# Binder variants against a phytanoyl-CoA dioxygenase

The target is phytanoyl-CoA dioxygenase from Gammaproteobacteria.

Target sequence: MSTPLPAIGFNPRPRIEMLRFNAQSSCLVVDDALLDPDALRRYATARRGDFVQAPFNAYPGIELPMPLEFSARLQDFFDRHIRGSLGGRRTVKMNSRLAMVTTPSDALEPRQRICHRDSAWIDPAQAIAASVLYLFEDECLGGTSFYRPRLPEDAINRLVHDSSVMDRASFDARHPSIAQGYMGESNDYFERIGRVPARWNRMIFYDGRLFHSGEVGNARALTGDPRAGRLTLNGFFTCSRPAG

Starting minibinder: MSRKDEIIRALYDALERRDPRRVRELLEEMEESGMLQELVYQLYIARFRELMRPYARVVFDLLQDNGVFYSF

Computed backbone of the complex, before any changes:
């Protein structure tokens, strides 16, 4: 039996700021995104035992898929206020998840120590957009940082492949400039091009092709308790694009 | 040779022979067997991406439906 989904409304008159990182990269920021954000945190708290490590991604923590009713409300907000600004024409598929970063810095696998993007290739007719809603007050748990490659695509793809298939010792020997811990600054492979600090009830939206990572400022404070942890609501929107 | 290795080898064979029905069967088997992470790992290999390009939309939808994309 599941806890009932609270009646959660999105701000009907959102103030949307575009943060431009360079000529090709930006992030949309919406403060005061929900009318009652604590209702989502209470929902997460009631569902604490239902969070699990997802079997098919490298998220450094635990996730809880949201009901279709909530995802539909998030999609409506995205379609009305955000999608056009990210170049999307029609949302063809979406899902959303509550998530908490929980993995200690010294336990991160290589893939979790580098920024990523949500597709290594692009169907010209489709794109992924992503959103992160911060549901915590301790800003030292960190926001989200964005990156661009410093090296040619082949070298970046080799790094990402190695991070996915090598054990830690082998990866460290081949890629010694990738530090153990959550990525938060430029390195030999990636330049940080921007960052968005976390704020209670702040939602950000960005093109999933943009390299990104959570900038976890105080990993020792990470916990699986939604009342104190780095709780977010994440959305993933598959969109068609204007015909080329 | 492990079962995972056998499925991956079969997928390469099907892609090289341009057998779309067999490719779809193998992708379904990978989903049912919990092997989507292995599919993601292969996508960082340039040759594999070239072979998979005709199936990009199918793979994209498969990864999305199974929650492979993530953010934080």
């Amino acid at each position: 039996m599941s806890t009932p989904l609270p009646a959660i409304g999105f701000n009907p008159r959102p103030r949307i700021e575009m943060l431009r990182f360079n000529a090709q990269s930006s992030c949309l920021v919406v403060d005061d995104a929900l009318l009652d954000p604590d209702a989502l945190r209470r929902y997460a708290t009631a569902r604490r035992g239902d969070f699990v490590q997802a079997p098919f991604n490298a998220y450094p923590g635990i996730e809880l898929p949201m009901p279709l009713e909530f995802s539909a409300r998030l999609q409506d907000f995205f379609d009305r206020h955000i999608r056009g600004s990210l170049g999307g024409r029609r949302t063809v598929k979406m899902n959303s998840r509550l998530a908490m970063v929980t993995t200690p810095s010294d336990a991160l696998e290589p893939r979790q120590r580098i920024c990523h993007r949500d597709s290594a290739w692009i169907d010209p007719a489709q794109a992924i957009a992503a959103s992160v809603l911060y549901l915590f007050e301790d800003e030292c748990l960190g926001g989200t940082s964005f990156y661009r490659p410093r090296l040619p695509e082949d070298a970046i793809n080799r790094l990402v492949h190695d991070s996915s298939v090598m054990d830690r010792a082998s990866f460290d020997a081949r890629h010694p400039s990738i530090a153990q811990g959550y990525m938060g600054e430029s390195n030999d492979y990636f330049e940080r091009i921007g960052r968005v600090p976390a704020r209670w009830n702040r939602m950000i939206f960005y093109d999933g092709r943009l390299f990104h990572s959570g900038e976890v400022g105080n990993a020792r404070a990470l916990t699986g308790d939604p009342r104190a942890g780095r709780l977010t609501l994440n959305g993933f929107f598959t969109c068609s694009r204007p015909a080329g | 040779m492990s079962r995972k290795d056998e499925i991956i080898r079969a997928l390469y064979d099907a892609l090289e022979r341009r057998d779309p029905r067999r490719v779809r069967e193998l992708l379904e088997e990978m989903e049912e067997s919990g092997m989507l992470q292995e599919l993601v790992y292969q996508l960082y290999i340039a040759r594999f991406r070239e072979l998979m390009r005709p199936y990009a939309r199918v793979v994209f939808d498969l990864l999305q439906d199974n929650g492979v994309f993530y953010s934080f």

Every structure and every change in binding described here is computed rather than measured.

Round 1. The binder's helical Phe60 rests on target Ile128, while its Gln64 touches target Lys93 and hydrogen-bonds to Asn95, Phe236 and Thr238. What do F60S and Q64R do together?

Prediction: The pair ranks worse than the start and cannot be placed reliably on the target. Arginine's positive charge may sit poorly beside target Lys93, though neither swap is tested alone.

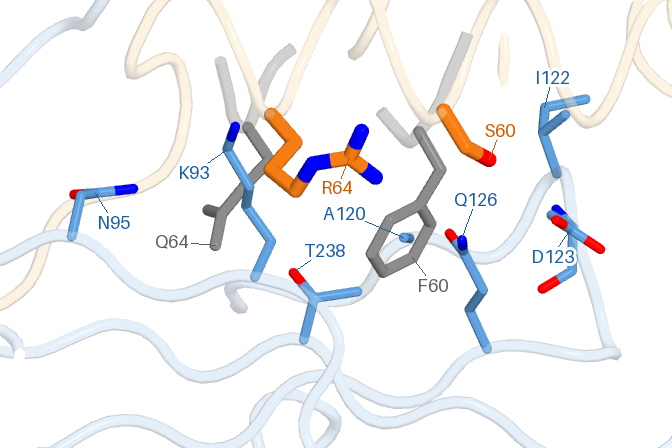
F60S and Q64R near target Lys93, Asn95 and Ile122, with old side chains gray, new ones orange and target residues blue. Each close-up shows one of several predicted models, with close polar atoms joined by dashes; a bond that most other predictions lack is treated as absent in the text.

Round 2. Gly34, in a binder loop, grazes target Phe56. How does G34I fare?

Prediction: It is expected to hurt, and the binding position becomes uncertain. The loop may need a backbone shape that glycine adopts more easily than branched isoleucine.

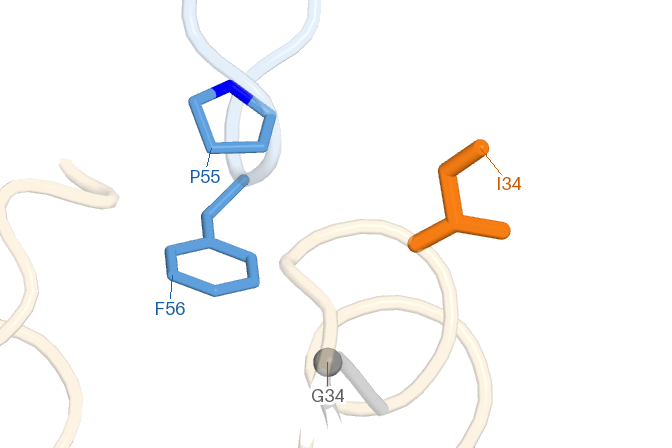
G34I, overlaid on the earlier pose, by target Pro55 and Phe56.

Round 3. On the binder's last helix, Asp61 meets target Lys93, and Asn66 meets target Phe56. What follows from D61Y and N66Y?

Prediction: Predicted affinity decreases sharply, with no dependable model of the complex. Losing a negative charge near the lysine could contribute, as could crowding by two large rings.

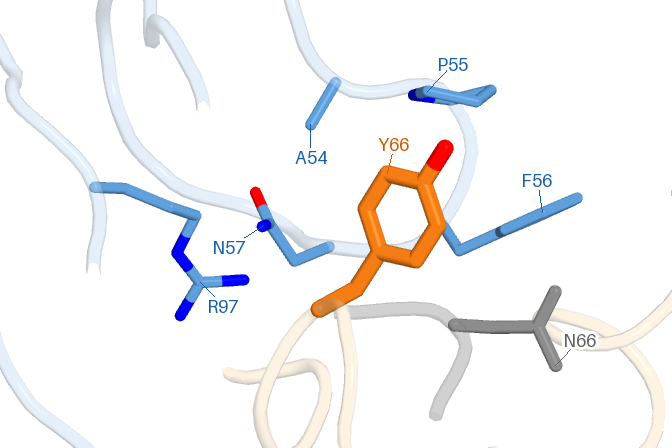
N66Y, overlaid on the earlier pose, near target Phe56 and Asn57.

Round 4. The binder's helical Tyr41 touches target Ser164, and its Ala56 has no steady partner. Its tail residue Tyr70 lies against target Asn57, Ala58, Tyr59 and His116. How do Y41E, A56V and Y70Q compare with the start?

Prediction: They come out behind, with unresolved contacts. Removing the well-packed Tyr70 ring is one plausible cause.

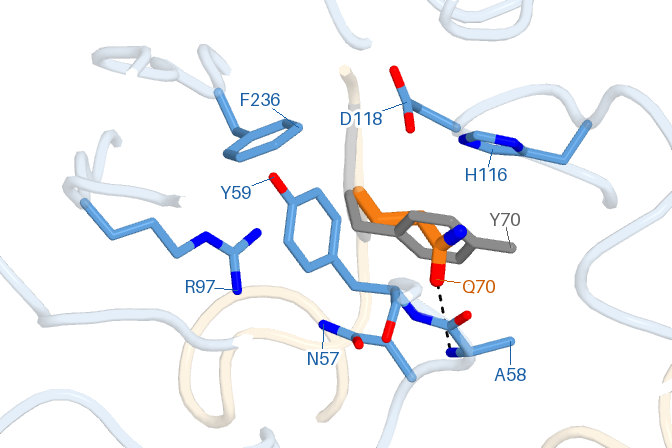
Y70Q among target Asn57, Ala58, Tyr59 and His116.

Round 5. What happens when Y41Q alone replaces the binder tyrosine resting on target Ser164?

Prediction: The swap is predicted to strengthen binding, and this variant becomes the current lead. Gln41 hydrogen-bonds to the backbone of target Ser164 and touches both Ser164 and Val165. A flexible amide probably suits this stretch of target helix because it can reach a backbone group that the ring does not engage.

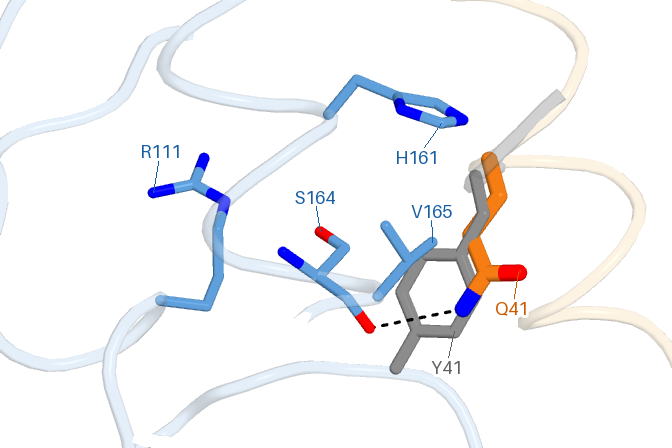
Y41Q beside target Ser164 and Val165.

Round 6. Next to Tyr70 in the binder's tail, Ser71 hydrogen-bonds to target Tyr206 and Asn234, and Phe72 nestles among target Tyr59, Pro60, Val101, Tyr182 and Gly214. What do Y70Q, S71G and F72W do?

Prediction: The variant ranks far worse than the current lead and has no reliable placement. A lost ring, a lost serine hydroxyl and a bulkier final residue could each disturb the tail's fit.

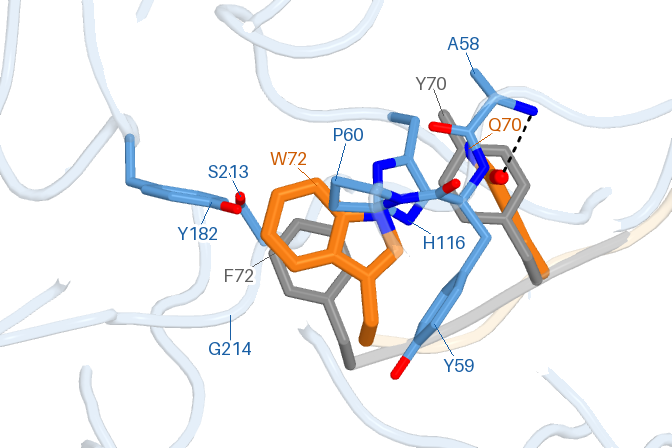
F72W and Y70Q near target Tyr59, His116 and Tyr182.

Round 7. The side chains of binder Gln41 and Ser71 hydrogen-bond to target Ser164 and Tyr206, respectively. What is the effect of Q41Y with S71G?

Prediction: Binding is predicted to weaken greatly, and the arrangement is uncertain. Q41Y reverses round 5, while glycine probably adds to the cost by removing a hydroxyl and loosening the tail.

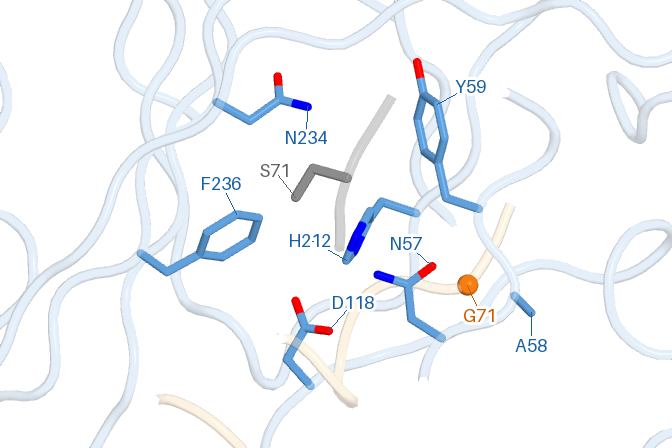
S71G, overlaid on the earlier pose, near target His212, Asn234 and Phe236.

Round 8. The binder's helical Arg57 brushes target Gln126, and its Phe72 occupies the pocket by target Tyr59 and Val101. Where do R57Q and F72Q rank?

Prediction: They come out far behind, without a trustworthy bound structure. Glutamine is likely a poor substitute for a ring in that largely nonpolar pocket, although this round cannot separate the swaps.

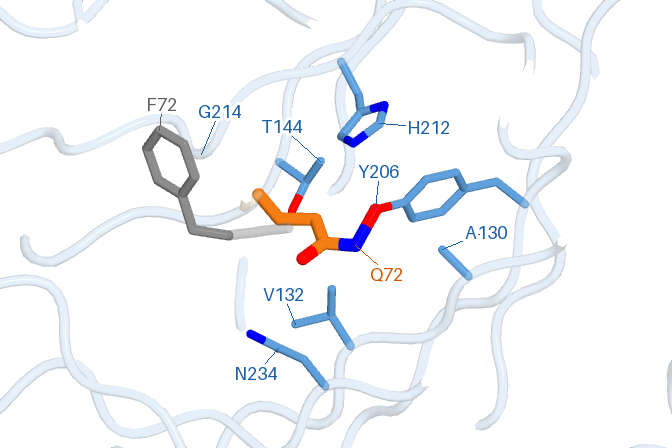
F72Q with target Thr144, Tyr206, His212 and Gly214.

Round 9. In the current lead, Phe60 contacts target Ile122, Ile128 and Thr238. Binder Gln64 bonds to target Asn95, Phe236 and Thr238, and the backbone of binder Gly67 bonds to target Asn57 and Arg97. What about F60N, Q64F and G67N?

Prediction: Predicted affinity increases, and all three carry forward. Phe64 lies across target Lys93, Met94, Asn95 and Phe236, while Asn60 retains only target Ile122. Asn67 keeps its backbone bonds and adds a hydrogen bond to target Asn95, and binder Asp61 gains a salt bridge to target Lys93. Together these gains plausibly outweigh the lost contacts.

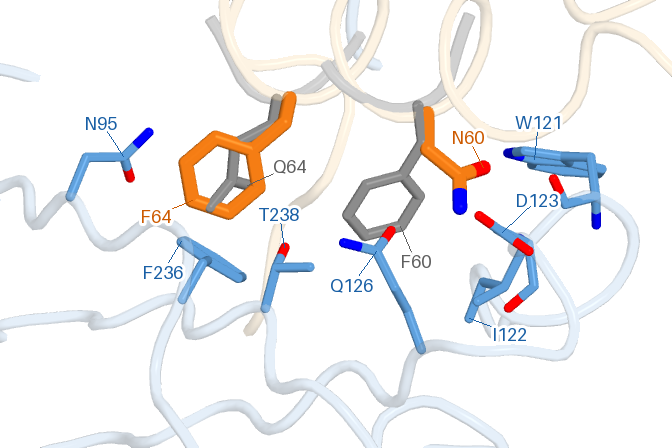
Q64F and F60N near target Asn95, Ile122 and Phe236.

Round 10. The binder's helical Tyr44 contacts target Trp121, Asn157, Val160 and His161. Its Tyr70 sits against target His116, and its Ser71 bonds to target Tyr206. How do Y44F, Y70Q and S71G fare?

Prediction: They are expected to hurt badly. Phe44 loses target Trp121 and His161, Gln70 leaves target His116 and bonds to Glu63, and Gly71 makes little contact. The tail also loses backbone bonds to target Arg97 and Thr144, suggesting a shift that its new contacts cannot offset.

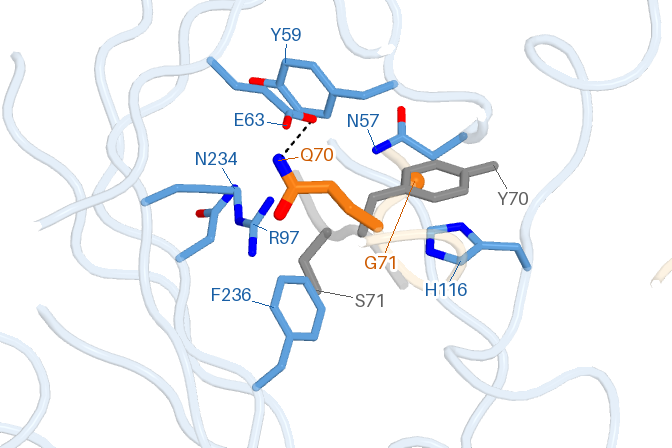
Y70Q and S71G among target Tyr59, Glu63, Arg97 and His116.

Round 11. Binder Arg57 now rests against target Asp123 and Gln126. What does R57Q do alone?

Prediction: Predicted affinity is about unchanged, and the current lead stays. Gln57 only skims those residues, while binder Gln37 gains a bond to the backbone of target Pro55. The arginine seems dispensable, which points to F72Q as the likelier problem in round 8.

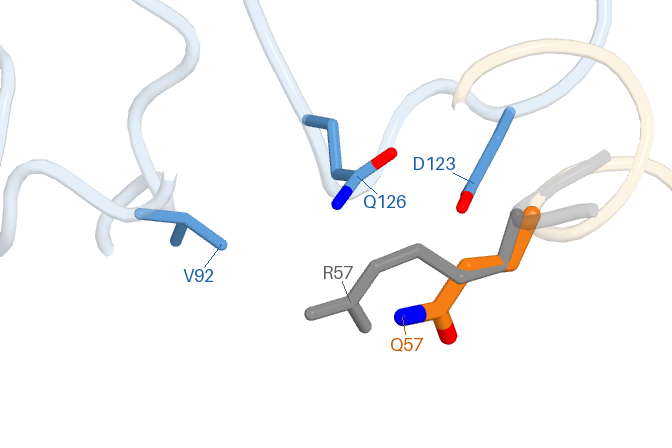
R57Q beside target Asp123 and Gln126.

Round 12. Binder Asp61 forms a salt bridge with target Lys93, and binder Phe64 covers the strand carrying that lysine. What results from D61Q and F64A?

Prediction: The pair ranks worse. Both new residues make only glancing contact, and binder Asn67 loses its bond to target Asn95. Giving up both charge pairing and ring packing probably loosens the helix's hold.

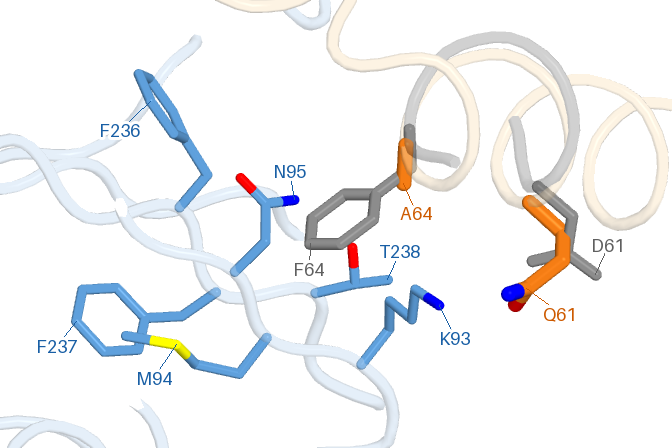
F64A and D61Q near target Lys93, Asn95 and Phe236.

Round 13. The binder's helical Leu63 has no lasting target contact, whereas neighboring Phe64 meets target Lys93, Met94, Asn95 and Phe236. What if L63F accompanies F64A?

Prediction: The variant falls far behind, and its placement is unclear. A ring at position 63 would point in another direction, so it probably cannot replace the one removed.

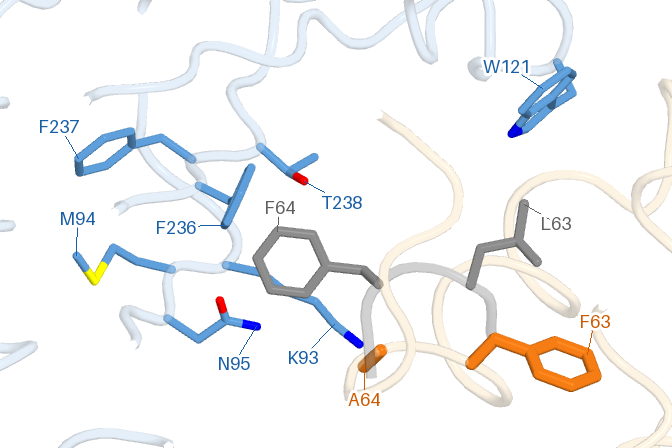
F64A and L63F, overlaid on the earlier pose, near target Lys93, Trp121 and Phe236.

Round 14. Binder Asn60 touches target Ile122, and the tail's Phe69 presses against target Asp118, Ile128 and Phe236. How do N60S and F69L compare with the current lead?

Prediction: They come out ahead, and both are kept. Ser60 adds a hydrogen bond to the backbone of target Asp123, and binder Gln37 gains one to that of target Pro55. Leu69 preserves the ring's contacts, so this site seems to need nonpolar bulk more than aromaticity. Either swap could supply the gain.

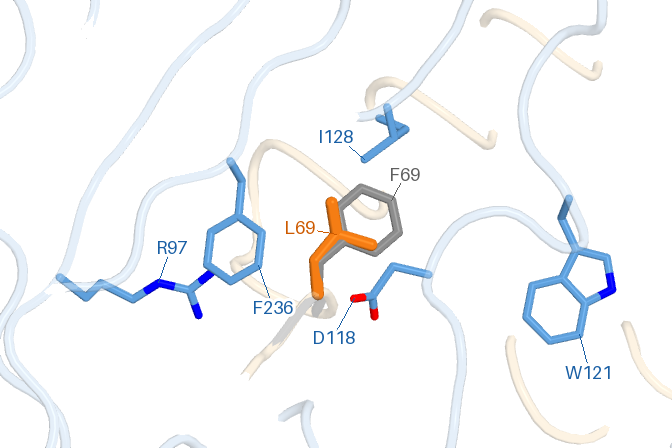
F69L among target Arg97, Asp118, Ile128 and Phe236.

Round 15. Binder Asp65 forms a salt bridge with target Lys93, binder Asn66 grazes target Phe56, and binder Ser71 bonds to target Tyr206. What do D65W, N66F and S71N bring?

Prediction: Predicted affinity decreases steeply. Trp65 finds no steady partner, although Phe66 meets target Phe56 and Asn71 adds bonds to target Ser131 and His212. The salt bridge disappears, along with hydrogen bonds to target Asp118, Asp123 and Thr144. These losses apparently exceed the local gains.

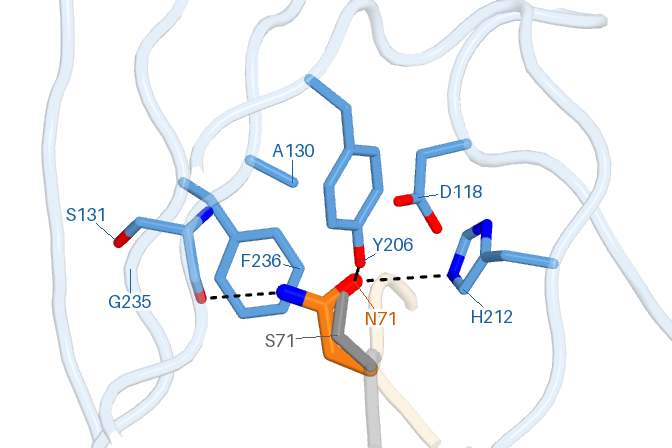
S71N near target Ser131, Tyr206 and His212.

Round 16. The binder's helical Leu43 leans on target Trp121, and its Phe64 lies across the target strands at Asn95 and Phe236. What is expected of L43W and F64W?

Prediction: They rank far worse. Trp43 adds a backbone partner in target Ala120, and Trp64 keeps the same neighbors as phenylalanine. However, binder Tyr44, Ser60 and Asn67 lose links to target Trp121, Ile122 and Asn95, respectively, so the added bulk may displace nearby side chains.

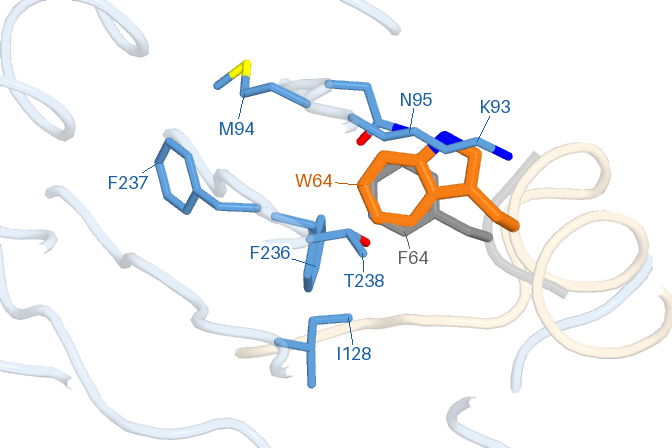
F64W against target Lys93, Met94, Asn95 and Phe236.

Round 17. Binder Gln41 bonds to target Ser164, while binder Tyr70 lines the target loop from Asn57 to Tyr59 and makes backbone bonds to target His116 and Asp118. How do Q41Y and Y70Q fare?

Prediction: They are predicted to weaken binding greatly. Tyr41 loses the hydrogen bond and the contact with target Val165. Gln70 bonds to the backbones of target Ala58 and Tyr59 but releases Asp118. The reversal at position 41 likely explains some of the drop, and polar bonds may not replace the ring at 70.

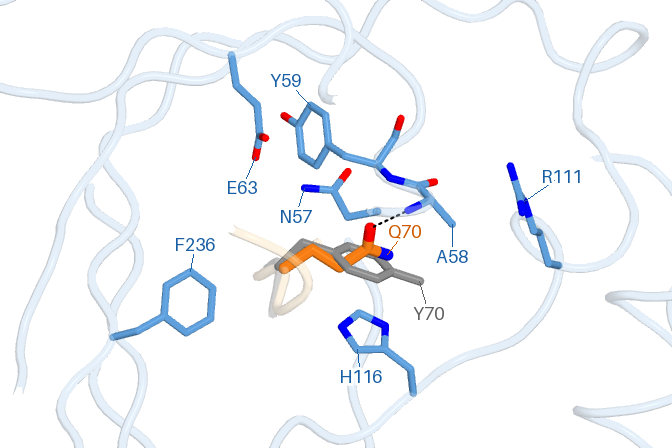
Y70Q beside target Asn57, Ala58, Tyr59 and His116.

The best design comes from round 14. It carries Y41Q, F60S, Q64F, G67N and F69L, and ranks far better than the start, with a confidently predicted interface.

Final sequence: MSRKDEIIRALYDALERRDPRRVRELLEEMEESGMLQELVQQLYIARFRELMRPYARVVSDLLFDNNVLYSF

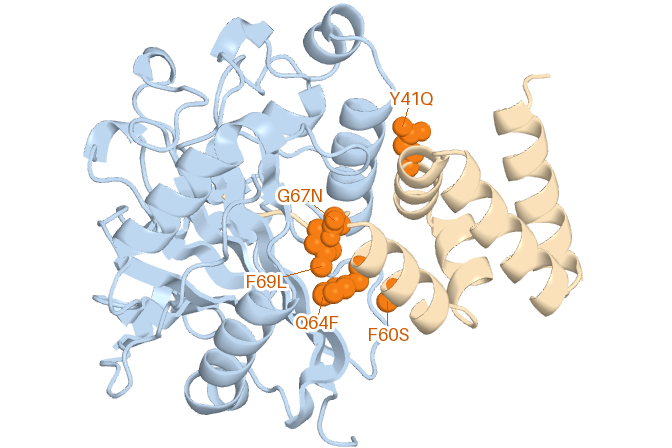
The final complex, with the target pale blue, the binder pale orange and side chains that differ from the start as orange spheres.

The predictions favor a binder whose tail is held by backbone hydrogen bonds and closely fitted side chains: a nonpolar residue such as leucine at 69, tyrosine at 70, a small hydroxyl at 71 for target Tyr206, and phenylalanine at 72. Every variant altering those last three ranks lower, though each includes other swaps.

On the binder's helices, the clearest predicted preference is glutamine at 41, reaching the backbone of target Ser164. Combined swaps also support phenylalanine at 64, a small polar residue at 60, aspartates at 61 and 65 near target Lys93, and, just past the helix, asparagine at 67 for target Asn95. Binder position 57 accepts arginine or glutamine. The predictions disfavor isoleucine in place of binder Gly34, and combinations that remove those aspartates or put alanine, arginine or tryptophan at 64.